Changing a nanobody against a DUF6711 family protein, one question at a time

The target is a DUF6711 family protein from Lactococcus lactis subsp. cremoris, with this sequence: MCVYFYSIAPVIAQKTKLDIKWGPLSDSEVADILQRINQPFFVVIYPDPQIGRQRSKTFYAGDSTMPSYSWNDKFKAMKWENLSVNLIEK
The binder is a nanobody, numbered sequentially along the chain shown, and it starts as: EVQLVESGGGLVQAGGFLRLSCELRGSSFSNNDVAWFRQAPGKEREFVAGMNAYGETYEFVKGRFTISRDNAKSTVYLQMSSLKPEDTAIYFCARLFGPATDRPYFIAGYWGRGTQVTVSS

Modelled complex:
Amino acid sequence: MCVYFYSIAPVIAQKTKLDIKWGPLSDSEVADILQRINQPFFVVIYPDPQIGRQRSKTFYAGDSTMPSYSWNDKFKAMKWENLSVNLIEK
Amino acid sequence: EVQLVESGGGLVQAGGFLRLSCELRGSSFSNNDVAWFRQAPGKEREFVAGMNAYGETYEFVKGRFTISRDNAKSTVYLQMSSLKPEDTAIYFCARLFGPATDRPYFIAGYWGRGTQVTVSS
């Protein structure tokens, strides 16, 4: 079994970086997410392996992908697909 | 417009208990991921407990704080027991956006004004 581990760099103030991807989103869901990540800073709750539980920190958005809009047979609706964002600790 | 209103805070002795309430006003409650945060003086706001729309819970303060919801009343609760002086803080309710497909990530969106909890020794 492979174990994920962080490489501890000599820089003590190393910032957390997150790579987030969403599944199929409705029109309102994608709009809400984009409005939040277009803010300068925002709070994200995520599982932190360094403490072994969910925690929060303040982040800003780096690179993002433009989601595509297509019919989703599971939901019987048009959905926004493949939204992803790199987040960097403030 | 979405509005979150916290209540139930107050002064309590160590070892005591409180139940905080957060009423979500505005859009439909049953489709919302929700969380409690707290902020002690001079500290950053920290995650306490969360619950997704399906009822799954995520806890930072395990064993002492329990999050629950009543969709009929559009209300989320934080049952706090075995309170300690270090639990003293302003407690905030938040509506979350998420989760991401491959990880349980949530973005906090709408915040309440908070309710003060003070635990005396």
């Amino acid at each position: 079994m492979c174990v994920y581990f962080y490489s501890i760099a000599p820089v003590i103030a190393q910032k957390t970086k997150l790579d987030i991807k969403w599944g199929p989103l409705s029109d309102s869901e994608v709009a809400d997410i984009l409005q939040r990540i277009n803010q300068p800073f925002f709070v994200v709750i995520y599982p932190d392996p360094q403490i072994g539980r969910q925690r929060s920190k303040t982040f800003y958005a780096g690179d993002s992908t433009m989601p595509s809009y297509s019919w989703n047979d599971k939901f019987k609706a048009m959905k926004w697909e493949n939204l992803s964002v790199n987040l960097i600790e403030k | 417009e979405v509005q979150l209103v916290e209540s139930g805070g107050g002064l309590v002795q160590a070892g005591g208990f409180l139940r905080l309430s957060c009423e979500l006003r505005g859009s439909s409650f049953s489709n919302n991921d929700v969380a409690w945060f707290r902020q002690a003086p001079g500290k950053e706001r920290e995650f306490v407990a969360g619950m997704n729309a399906y009822g799954e819970t995520y806890e930072f303060v395990k064993g002492r704080f329990t999050i629950s919801r009543d969709n009929a009343k559009s209300t989320v609760y934080l049952q706090m027991s075995s309170l300690k002086p270090e639990d003293t803080a302003i407690y905030f309710c938040a509506r979350l956006f998420g989760p991401a497909t491959d990880r349980p990530y949530f973005i906090a969106g709408y915040w309440g004004r908070g309710t003060q909890v003070t635990v005396s020794s």
No laboratory measurements stand behind what follows; the structures and the effects on binding are all computational predictions.

Q: Start in the binder's CDR3 loop, at position 106. What happens with histidine in place of Phe106?

A: The predicted effect is strongly negative, so the working design stays as it is. Phe106 lies against the target's Ile45 and pairs with it backbone to backbone. For the mutant, the model settles on no reliable placement, so its new contacts can't be read. A likely reason is that histidine is smaller and more polar than phenylalanine, and so a poorer partner for a greasy isoleucine.

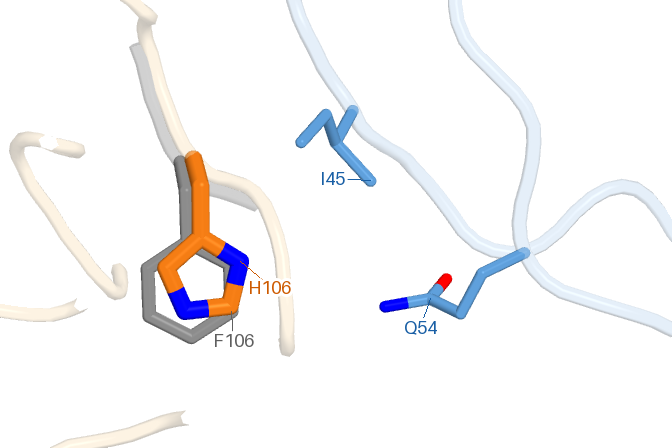
Histidine in place of Phe106 on the binder, with the old side chain in gray, the new one in orange, and the target's Ile45 and Gln54 in blue. In every panel, a dashed line is a polar contact in that particular model; only those that persist from model to model count as bonds in the text.

Q: Now move to CDR1, where residue 35 is a small alanine. What does tryptophan in place of Ala35 do?

A: This change is computed to be unfavorable, and it is not kept. Ala35 only grazes the target's Ile45, so there is little contact to lose. The mutant again has no trustworthy predicted pose, which leaves the details open. Perhaps the large tryptophan simply needs more room than this spot offers.

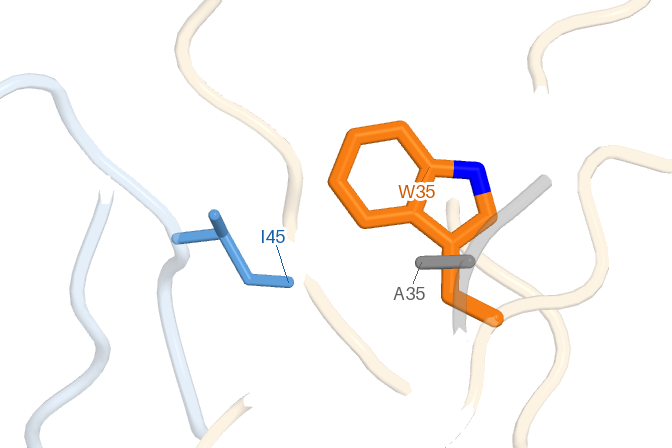
Tryptophan in place of Ala35 on the binder, near the target's Ile45.

Q: Back in CDR3, consider a very modest change: valine in place of Ile107. Both are greasy, and valine is just one carbon shorter. Does the difference matter?

A: The mutant ranks lower than the working design, which is left unchanged. Ile107 rests on the target's Trp22 and Arg36. Valine sits against Val43 instead and pairs with its backbone, while the whole binder shifts. Phe60 and Pro99 pick up contacts with the target's Arg53 and Ile33, but Thr101 loses its backbone pairing with Lys21, and Pro104 trades Pro47 and a bond to Gln54 for Ile20. The shorter side chain may fill its place less well, though with so much moving at once, that is a tentative reading.

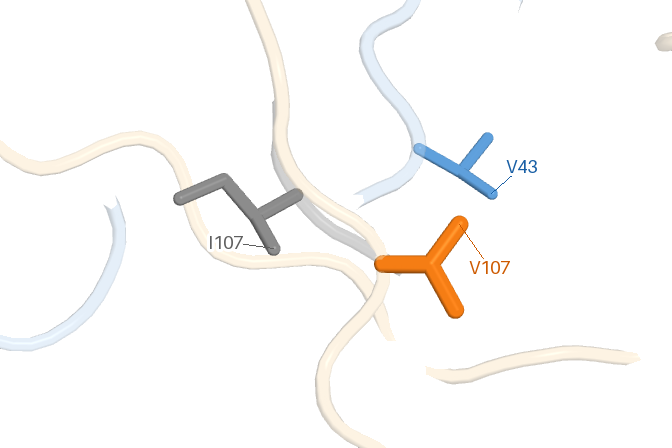
Valine in place of Ile107 on the binder, with the old binder laid onto the new pose and the target's Val43 drawn.

Q: Near the end of CDR3 is a glycine, which has no side chain at all. What if tyrosine takes the place of Gly109?

A: It is predicted to be harmful, and the working design does not take it up. Yet the contact itself grows: glycine just brushes the target's Arg36, while tyrosine lies firmly against it. An added contact is evidently no guarantee of a better prediction. The likely cost is bulk, since tyrosine is far larger than glycine.

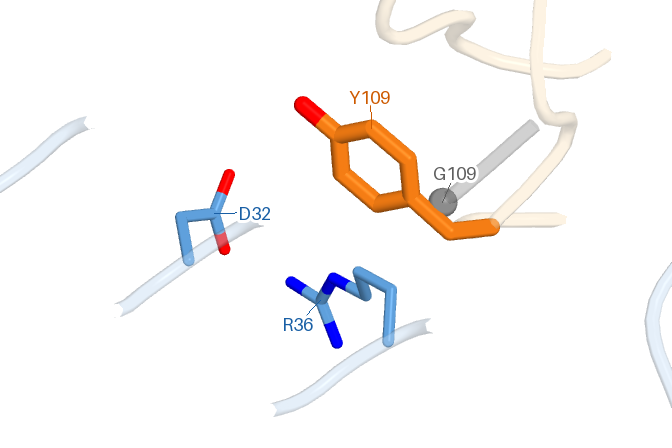
Tyrosine in place of Gly109 on the binder, beside the target's Asp32 and Arg36.

Q: Tyr105 is another CDR3 residue. What follows from methionine in place of Tyr105, which trades an aromatic ring for a flexible greasy chain?

A: The predicted effect is negative, and tyrosine stays. In the working design, Tyr105 touches four target residues: Leu18, Ile20, Tyr46 and Pro47. Methionine keeps only Ile20 and Tyr46. The loss of the broad aromatic ring probably accounts for the narrower contact.

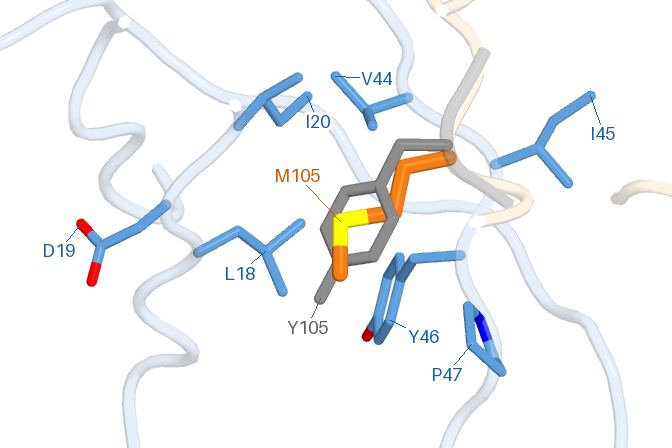
Methionine in place of Tyr105 on the binder, with the target's Leu18, Asp19, Ile20, Val44, Ile45, Tyr46 and Pro47 drawn.

Q: At the start of CDR3 sits a leucine. What does lysine in place of Leu96 do?

A: The mutant ranks far lower than the working design, so the change is dropped. Leu96 is a greasy side chain set against the target's Ile45. With lysine, the model no longer commits to a pose. Placing a positive charge beside an isoleucine is probably costly, because the charge finds no partner there.

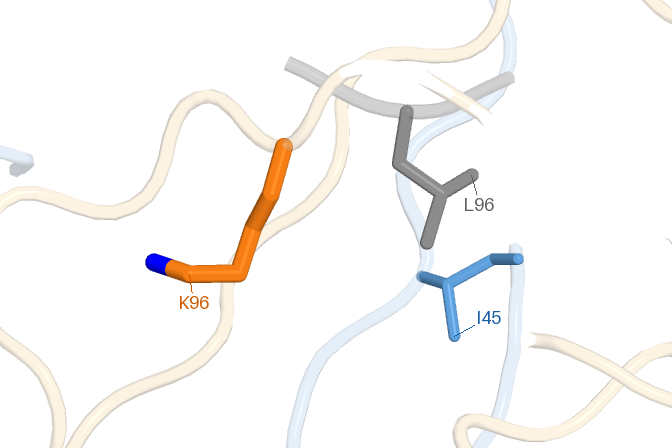
Lysine in place of Leu96 on the binder, near the target's Ile45.

Q: Next comes Ala100, at the middle of CDR3. Does phenylalanine in place of Ala100 make use of the space around it?

A: It is computed to be unfavorable, and alanine is retained. Ala100 lightly touches the target's Ile20, Lys21 and Trp22. The much bigger phenylalanine manages only a slight touch on Tyr4. Meanwhile its neighbors give ground: Thr101 loses its backbone pairing with Lys21, Tyr105 leaves Leu18, and Ile107 leaves Trp22. The added bulk seems to disturb the loop without earning a solid contact.

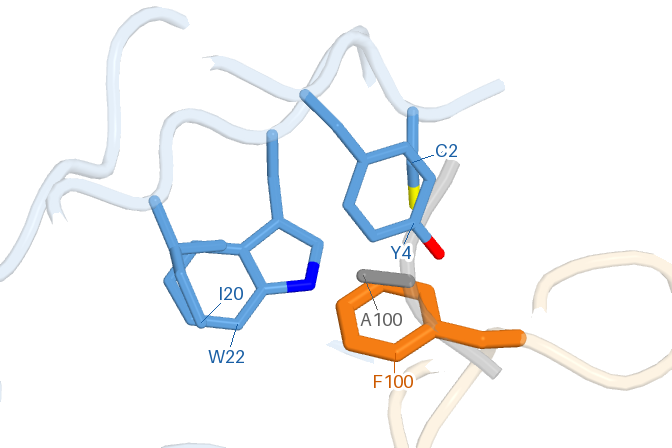
Phenylalanine in place of Ala100 on the binder, with the old binder laid onto the new pose and the target's Cys2, Tyr4, Ile20 and Trp22 drawn.

Q: Two residues along is a charged one, Asp102. What if leucine takes the place of Asp102?

A: The predicted effect is negative, and the working design keeps its aspartate. This is a puzzle, because the contacts appear to improve. Asp102 hardly meets the target's Lys21, whereas leucine nestles against Trp22 and Ile33. The contacts do not explain the result, and it is more honest to leave it there.

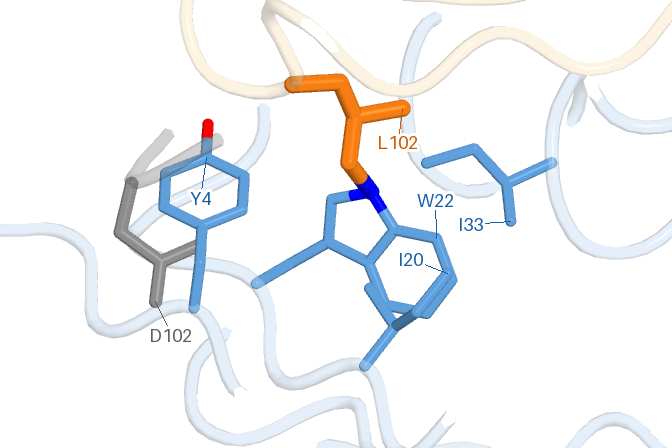
Leucine in place of Asp102 on the binder, with the old binder laid onto the new pose and the target's Tyr4, Ile20, Trp22 and Ile33 drawn.

Q: Proline is a rigid residue whose backbone lacks the usual N-H group. What does leucine in place of Pro99, in CDR3, bring about?

A: The mutant ranks higher, and it becomes the working design. Pro99 merely skims the target's Trp22. Leu99 lies against that tryptophan, and its backbone forms a hydrogen bond to it. Pro104 also gains contact with Gln54. There are losses too: Thr101 gives up its backbone pairing with Lys21, and Tyr105 leaves Leu18 and Ile20. On balance, the greasy side chain and new backbone bond at Trp22 plausibly outweigh them.

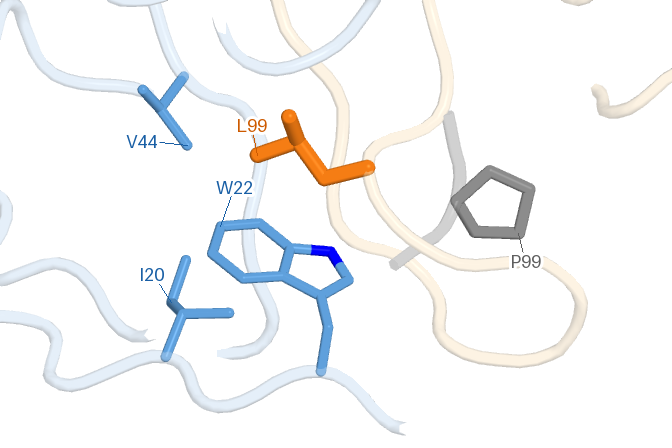
Leucine in place of Pro99 on the binder, with the old binder laid onto the new pose and the target's Ile20, Trp22 and Val44 drawn.

Q: With Leu99 in place, return to position 105. What happens with arginine in place of Tyr105?

A: It is predicted to be very harmful, and the change is not carried forward. Tyr105 now touches the target's Tyr46 and Pro47; arginine holds on to Tyr46 alone. Elsewhere, Phe60 leaves Arg55, Pro104 leaves Gln54, and Leu99 loses its backbone bond to Trp22. A long, charged chain is probably a poor stand-in for an aromatic ring against a proline.

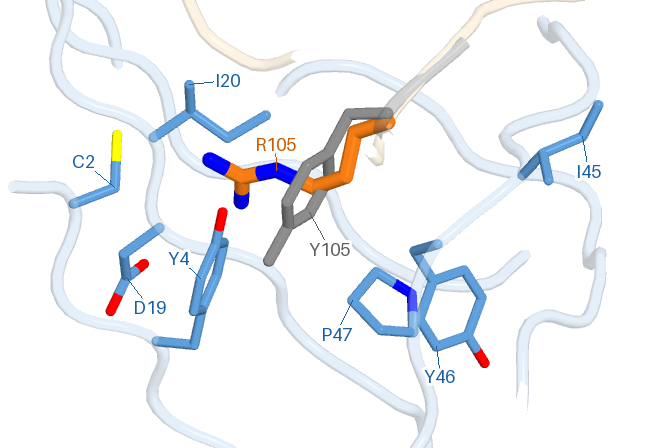
Arginine in place of Tyr105 on the binder, with the target's Cys2, Tyr4, Asp19, Ile20, Ile45, Tyr46 and Pro47 drawn.

Q: Would a ring help at the same position? Try histidine in place of Tyr105.

A: The mutant ranks far lower than the working design, which still keeps tyrosine. Here the local contacts survive, since histidine meets the target's Tyr46 and Pro47 just as tyrosine does. The one listed loss is farther off, where Phe97 leaves Asp32. Histidine's ring is smaller and more polar, which may be why it serves less well, but the contacts alone would not have foretold so large a drop.

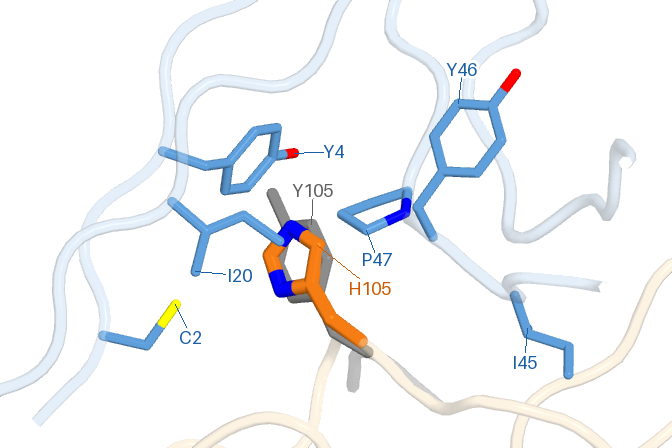
Histidine in place of Tyr105 on the binder, with the target's Cys2, Tyr4, Ile20, Ile45, Tyr46 and Pro47 drawn.

Q: Now test the new leucine itself. What does aspartate in place of Leu99 do?

A: The predicted effect is strongly negative, so Leu99 remains. Its contact with the target's Trp22 shrinks to a faint touch, and the backbone bond there disappears. The pose shifts, and some things are gained: the binder's Arg95 forms a salt bridge with Asp32, and Tyr105 reaches Leu18 and Ile20. These gains do not rescue the prediction. A negative charge is probably a poor replacement for a greasy side chain beside a tryptophan.

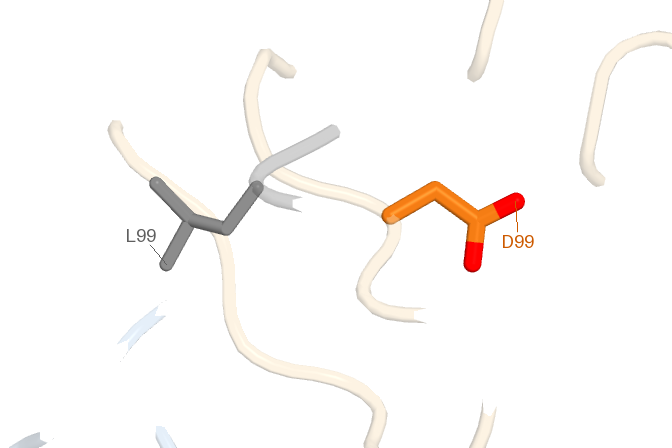
Aspartate in place of Leu99 on the binder, with the old binder laid onto the new pose; no target residue is close enough to be drawn.

Q: Position 106 deserves a second look. What about tryptophan in place of Phe106, one aromatic residue for a larger one?

A: This change is computed to be favorable, and the working design now carries Trp106 along with Leu99. The contacts at this position are the same in kind: Trp106 lies against the target's Ile45 and keeps the backbone pairing with it. Phe97 and Pro104 actually lose their contacts with Asp32 and Gln54. The larger aromatic surface may cover Ile45 better, which would also agree with the poor showing of the smaller, more polar histidine.

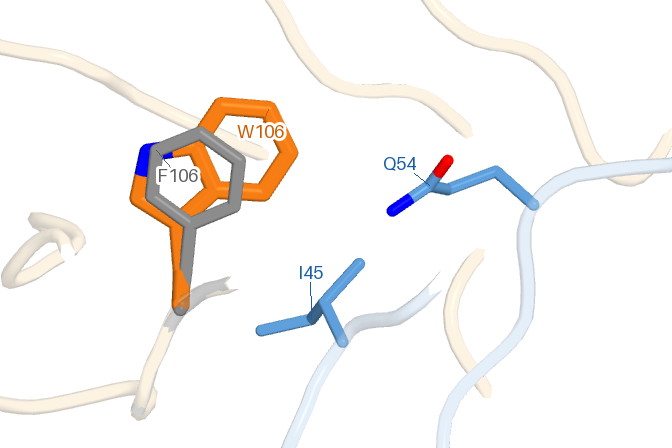
Tryptophan in place of Phe106 on the binder, near the target's Ile45 and Gln54.

Q: Position 109 is still glycine. What does alanine in place of Gly109, an addition of just one methyl group, do?

A: The mutant ranks higher than the working design and replaces it. Gly109 has no steady contact with the target at this stage, and Ala109 only grazes Arg36. The clearer gain is at a neighbor in the structure's contact list, Phe97, which now reaches the target's Asp32 and Ile33. Since tyrosine does poorly here, position 109 seems to accept a small side chain more readily than a bulky one.

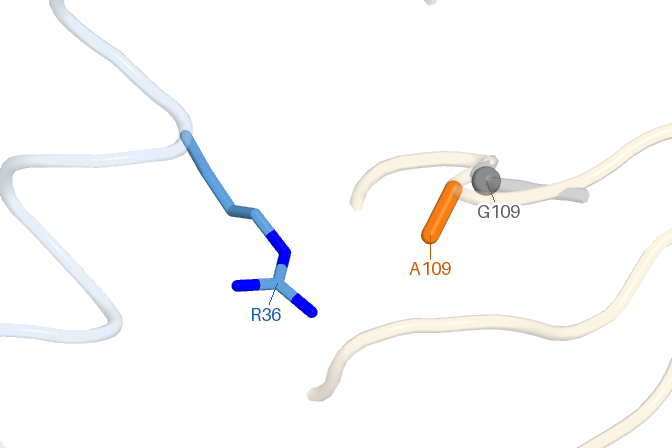
Alanine in place of Gly109 on the binder, beside the target's Arg36.

Q: What, then, is the role of Phe97 itself, near the start of CDR3? Put asparagine in place of Phe97.

A: It is predicted to be harmful, and phenylalanine stays. Phe97 touches the target's Asp32, Ile33 and Arg36, while asparagine keeps only Arg36. Asparagine is smaller and polar, so it probably offers too little greasy surface for a residue such as Ile33.

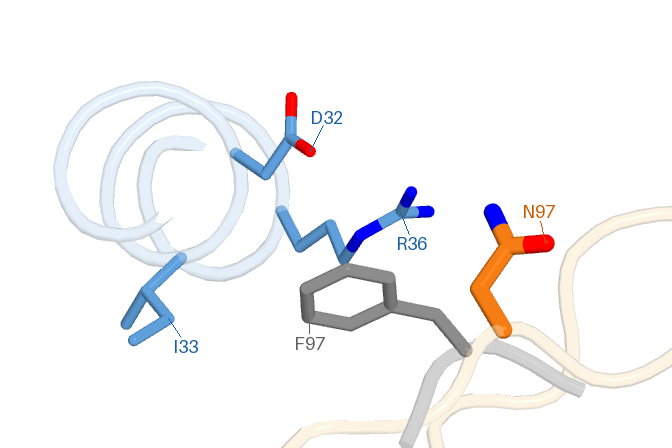
Asparagine in place of Phe97 on the binder, with the target's Asp32, Ile33 and Arg36 drawn.

Q: Ala108, also in CDR3, is another small residue. Does valine in place of Ala108 gain from being a little larger?

A: The change is computed to be neutral, ranking about level with the working design, and it is not adopted. Valine keeps both the contact and the backbone pairing with the target's Val43. Pro104 gains contact with Gln54, and Tyr105 with Phe5, yet the prediction hardly moves. Both side chains are small and greasy, which fits a harmless swap.

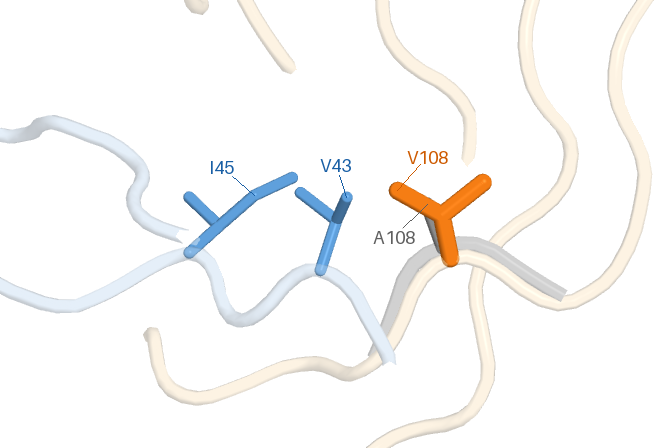
Valine in place of Ala108 on the binder, near the target's Val43 and Ile45.

Q: Leave CDR3 for CDR2, where Tyr58 sits. What does methionine in place of Tyr58 do?

A: The predicted effect is strongly negative, and the working design keeps Tyr58. Tyrosine rests on the target's Gln54; methionine scarcely reaches it. Phe47 also loses its contact with Ser56, while Tyr105 gains one with Ile20. Tyrosine combines an aromatic ring with a polar group, and methionine offers neither, which may explain why it suits a polar glutamine less.

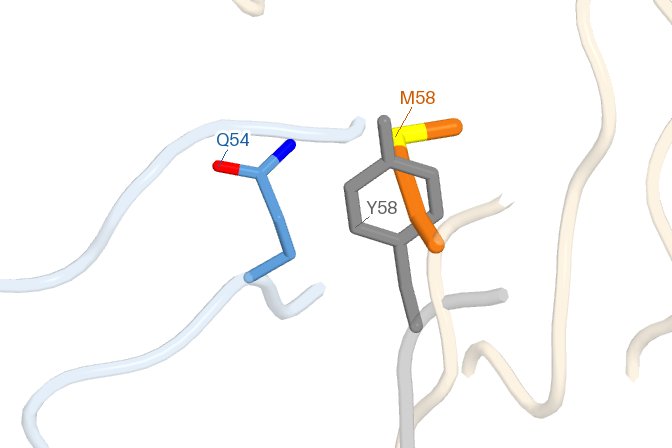
Methionine in place of Tyr58 on the binder, beside the target's Gln54.

Q: Aspartate has been tried at position 99, but what of a closer relative? Consider valine in place of Leu99.

A: The mutant ranks far lower, and leucine is kept. Valine does lie against the target's Trp22, and Tyr105 gains Leu18. However, the backbone hydrogen bond from Leu99 to Trp22 is gone, and Phe47 loses Ser56. Staying greasy is evidently not enough here. Valine's shorter side chain, the lost backbone bond, or both may be to blame.

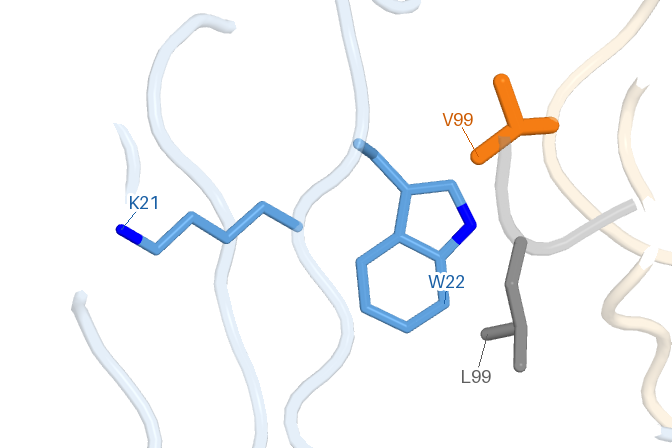
Valine in place of Leu99 on the binder, with the old binder laid onto the new pose and the target's Lys21 and Trp22 drawn.

Q: Finally for position 107, what does threonine in place of Ile107 do? It is close to valine in size, but polar.

A: This is computed to be strongly unfavorable, and the isoleucine stays. In the working design, Ile107 touches the target's Arg36 and Phe42. Threonine keeps Arg36 and adds a side-chain hydrogen bond to the backbone of Val43, but it loses Phe42. Next door, Ala108 loses both its contact and its backbone pairing with Val43. Leu99 and Tyr105 gain Val44 and Ile20, without making up the difference. A polar group probably fits poorly where isoleucine meets a phenylalanine.

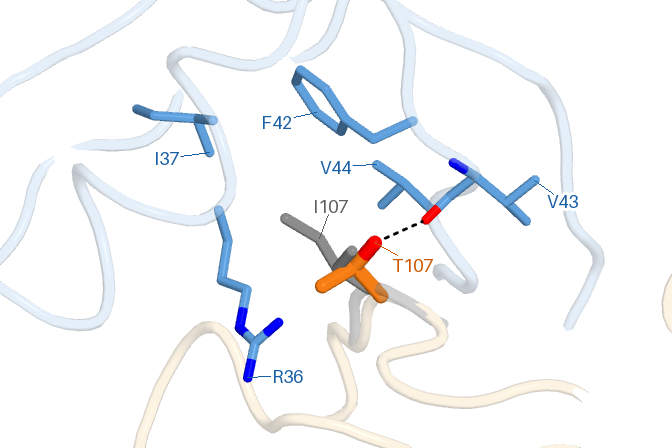
Threonine in place of Ile107 on the binder, with the target's Arg36, Ile37, Phe42, Val43 and Val44 drawn.

That is the last mutant, and the working design is now the best overall. It differs from the start by leucine in place of Pro99, tryptophan in place of Phe106 and alanine in place of Gly109, and it is predicted to rank far higher than the start. Its full sequence is: EVQLVESGGGLVQAGGFLRLSCELRGSSFSNNDVAWFRQAPGKEREFVAGMNAYGETYEFVKGRFTISRDNAKSTVYLQMSSLKPEDTAIYFCARLFGLATDRPYWIAAYWGRGTQVTVSS

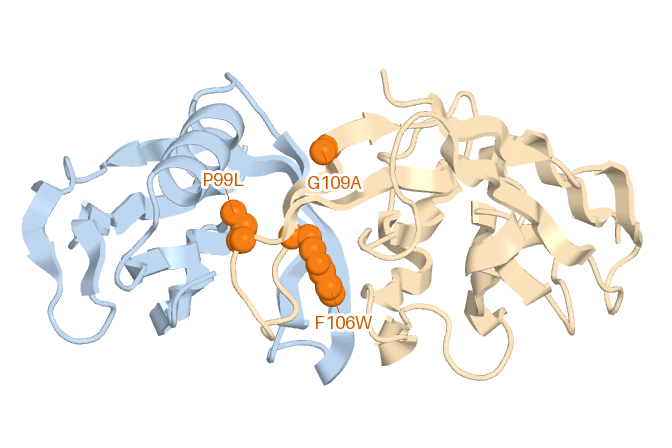
The whole final complex, with the target in pale blue, the binder in pale orange, and the side chains at positions 99, 106 and 109 that differ from the start shown as orange spheres.

What does this target want from a binder, as far as the predictions go? Mostly, they favor a greasy, aromatic-rich CDR3 set against the target's own greasy residues. At position 106, facing Ile45, a large aromatic side chain is favored, with tryptophan ahead of phenylalanine and histidine far behind. At 105, tyrosine outranks methionine, arginine and histidine, so neither a greasy chain nor just any ring will do. At 97, phenylalanine is favored over asparagine, and at 96, leucine over lysine.

Two positions are demanding about exact shape. At 99, beside Trp22, leucine ranks above proline, valine and aspartate. At 107, isoleucine ranks above both valine and threonine. Small residues are favored at 35, 100 and 109, where large aromatic ones rank lower; alanine is the best tried at 109, and at 108 alanine and valine are about equal. Outside CDR3, Tyr58 is worth keeping for its contact with Gln54. Asp102 is also best left alone, though the contacts do not say why.

What should be avoided? The predictions speak against charge at 96, 99 and 105, against bulk at the small positions, and against judging a change by its contact count, since several mutants gain contacts and still rank lower. Whether any of these designs binds in reality remains unknown.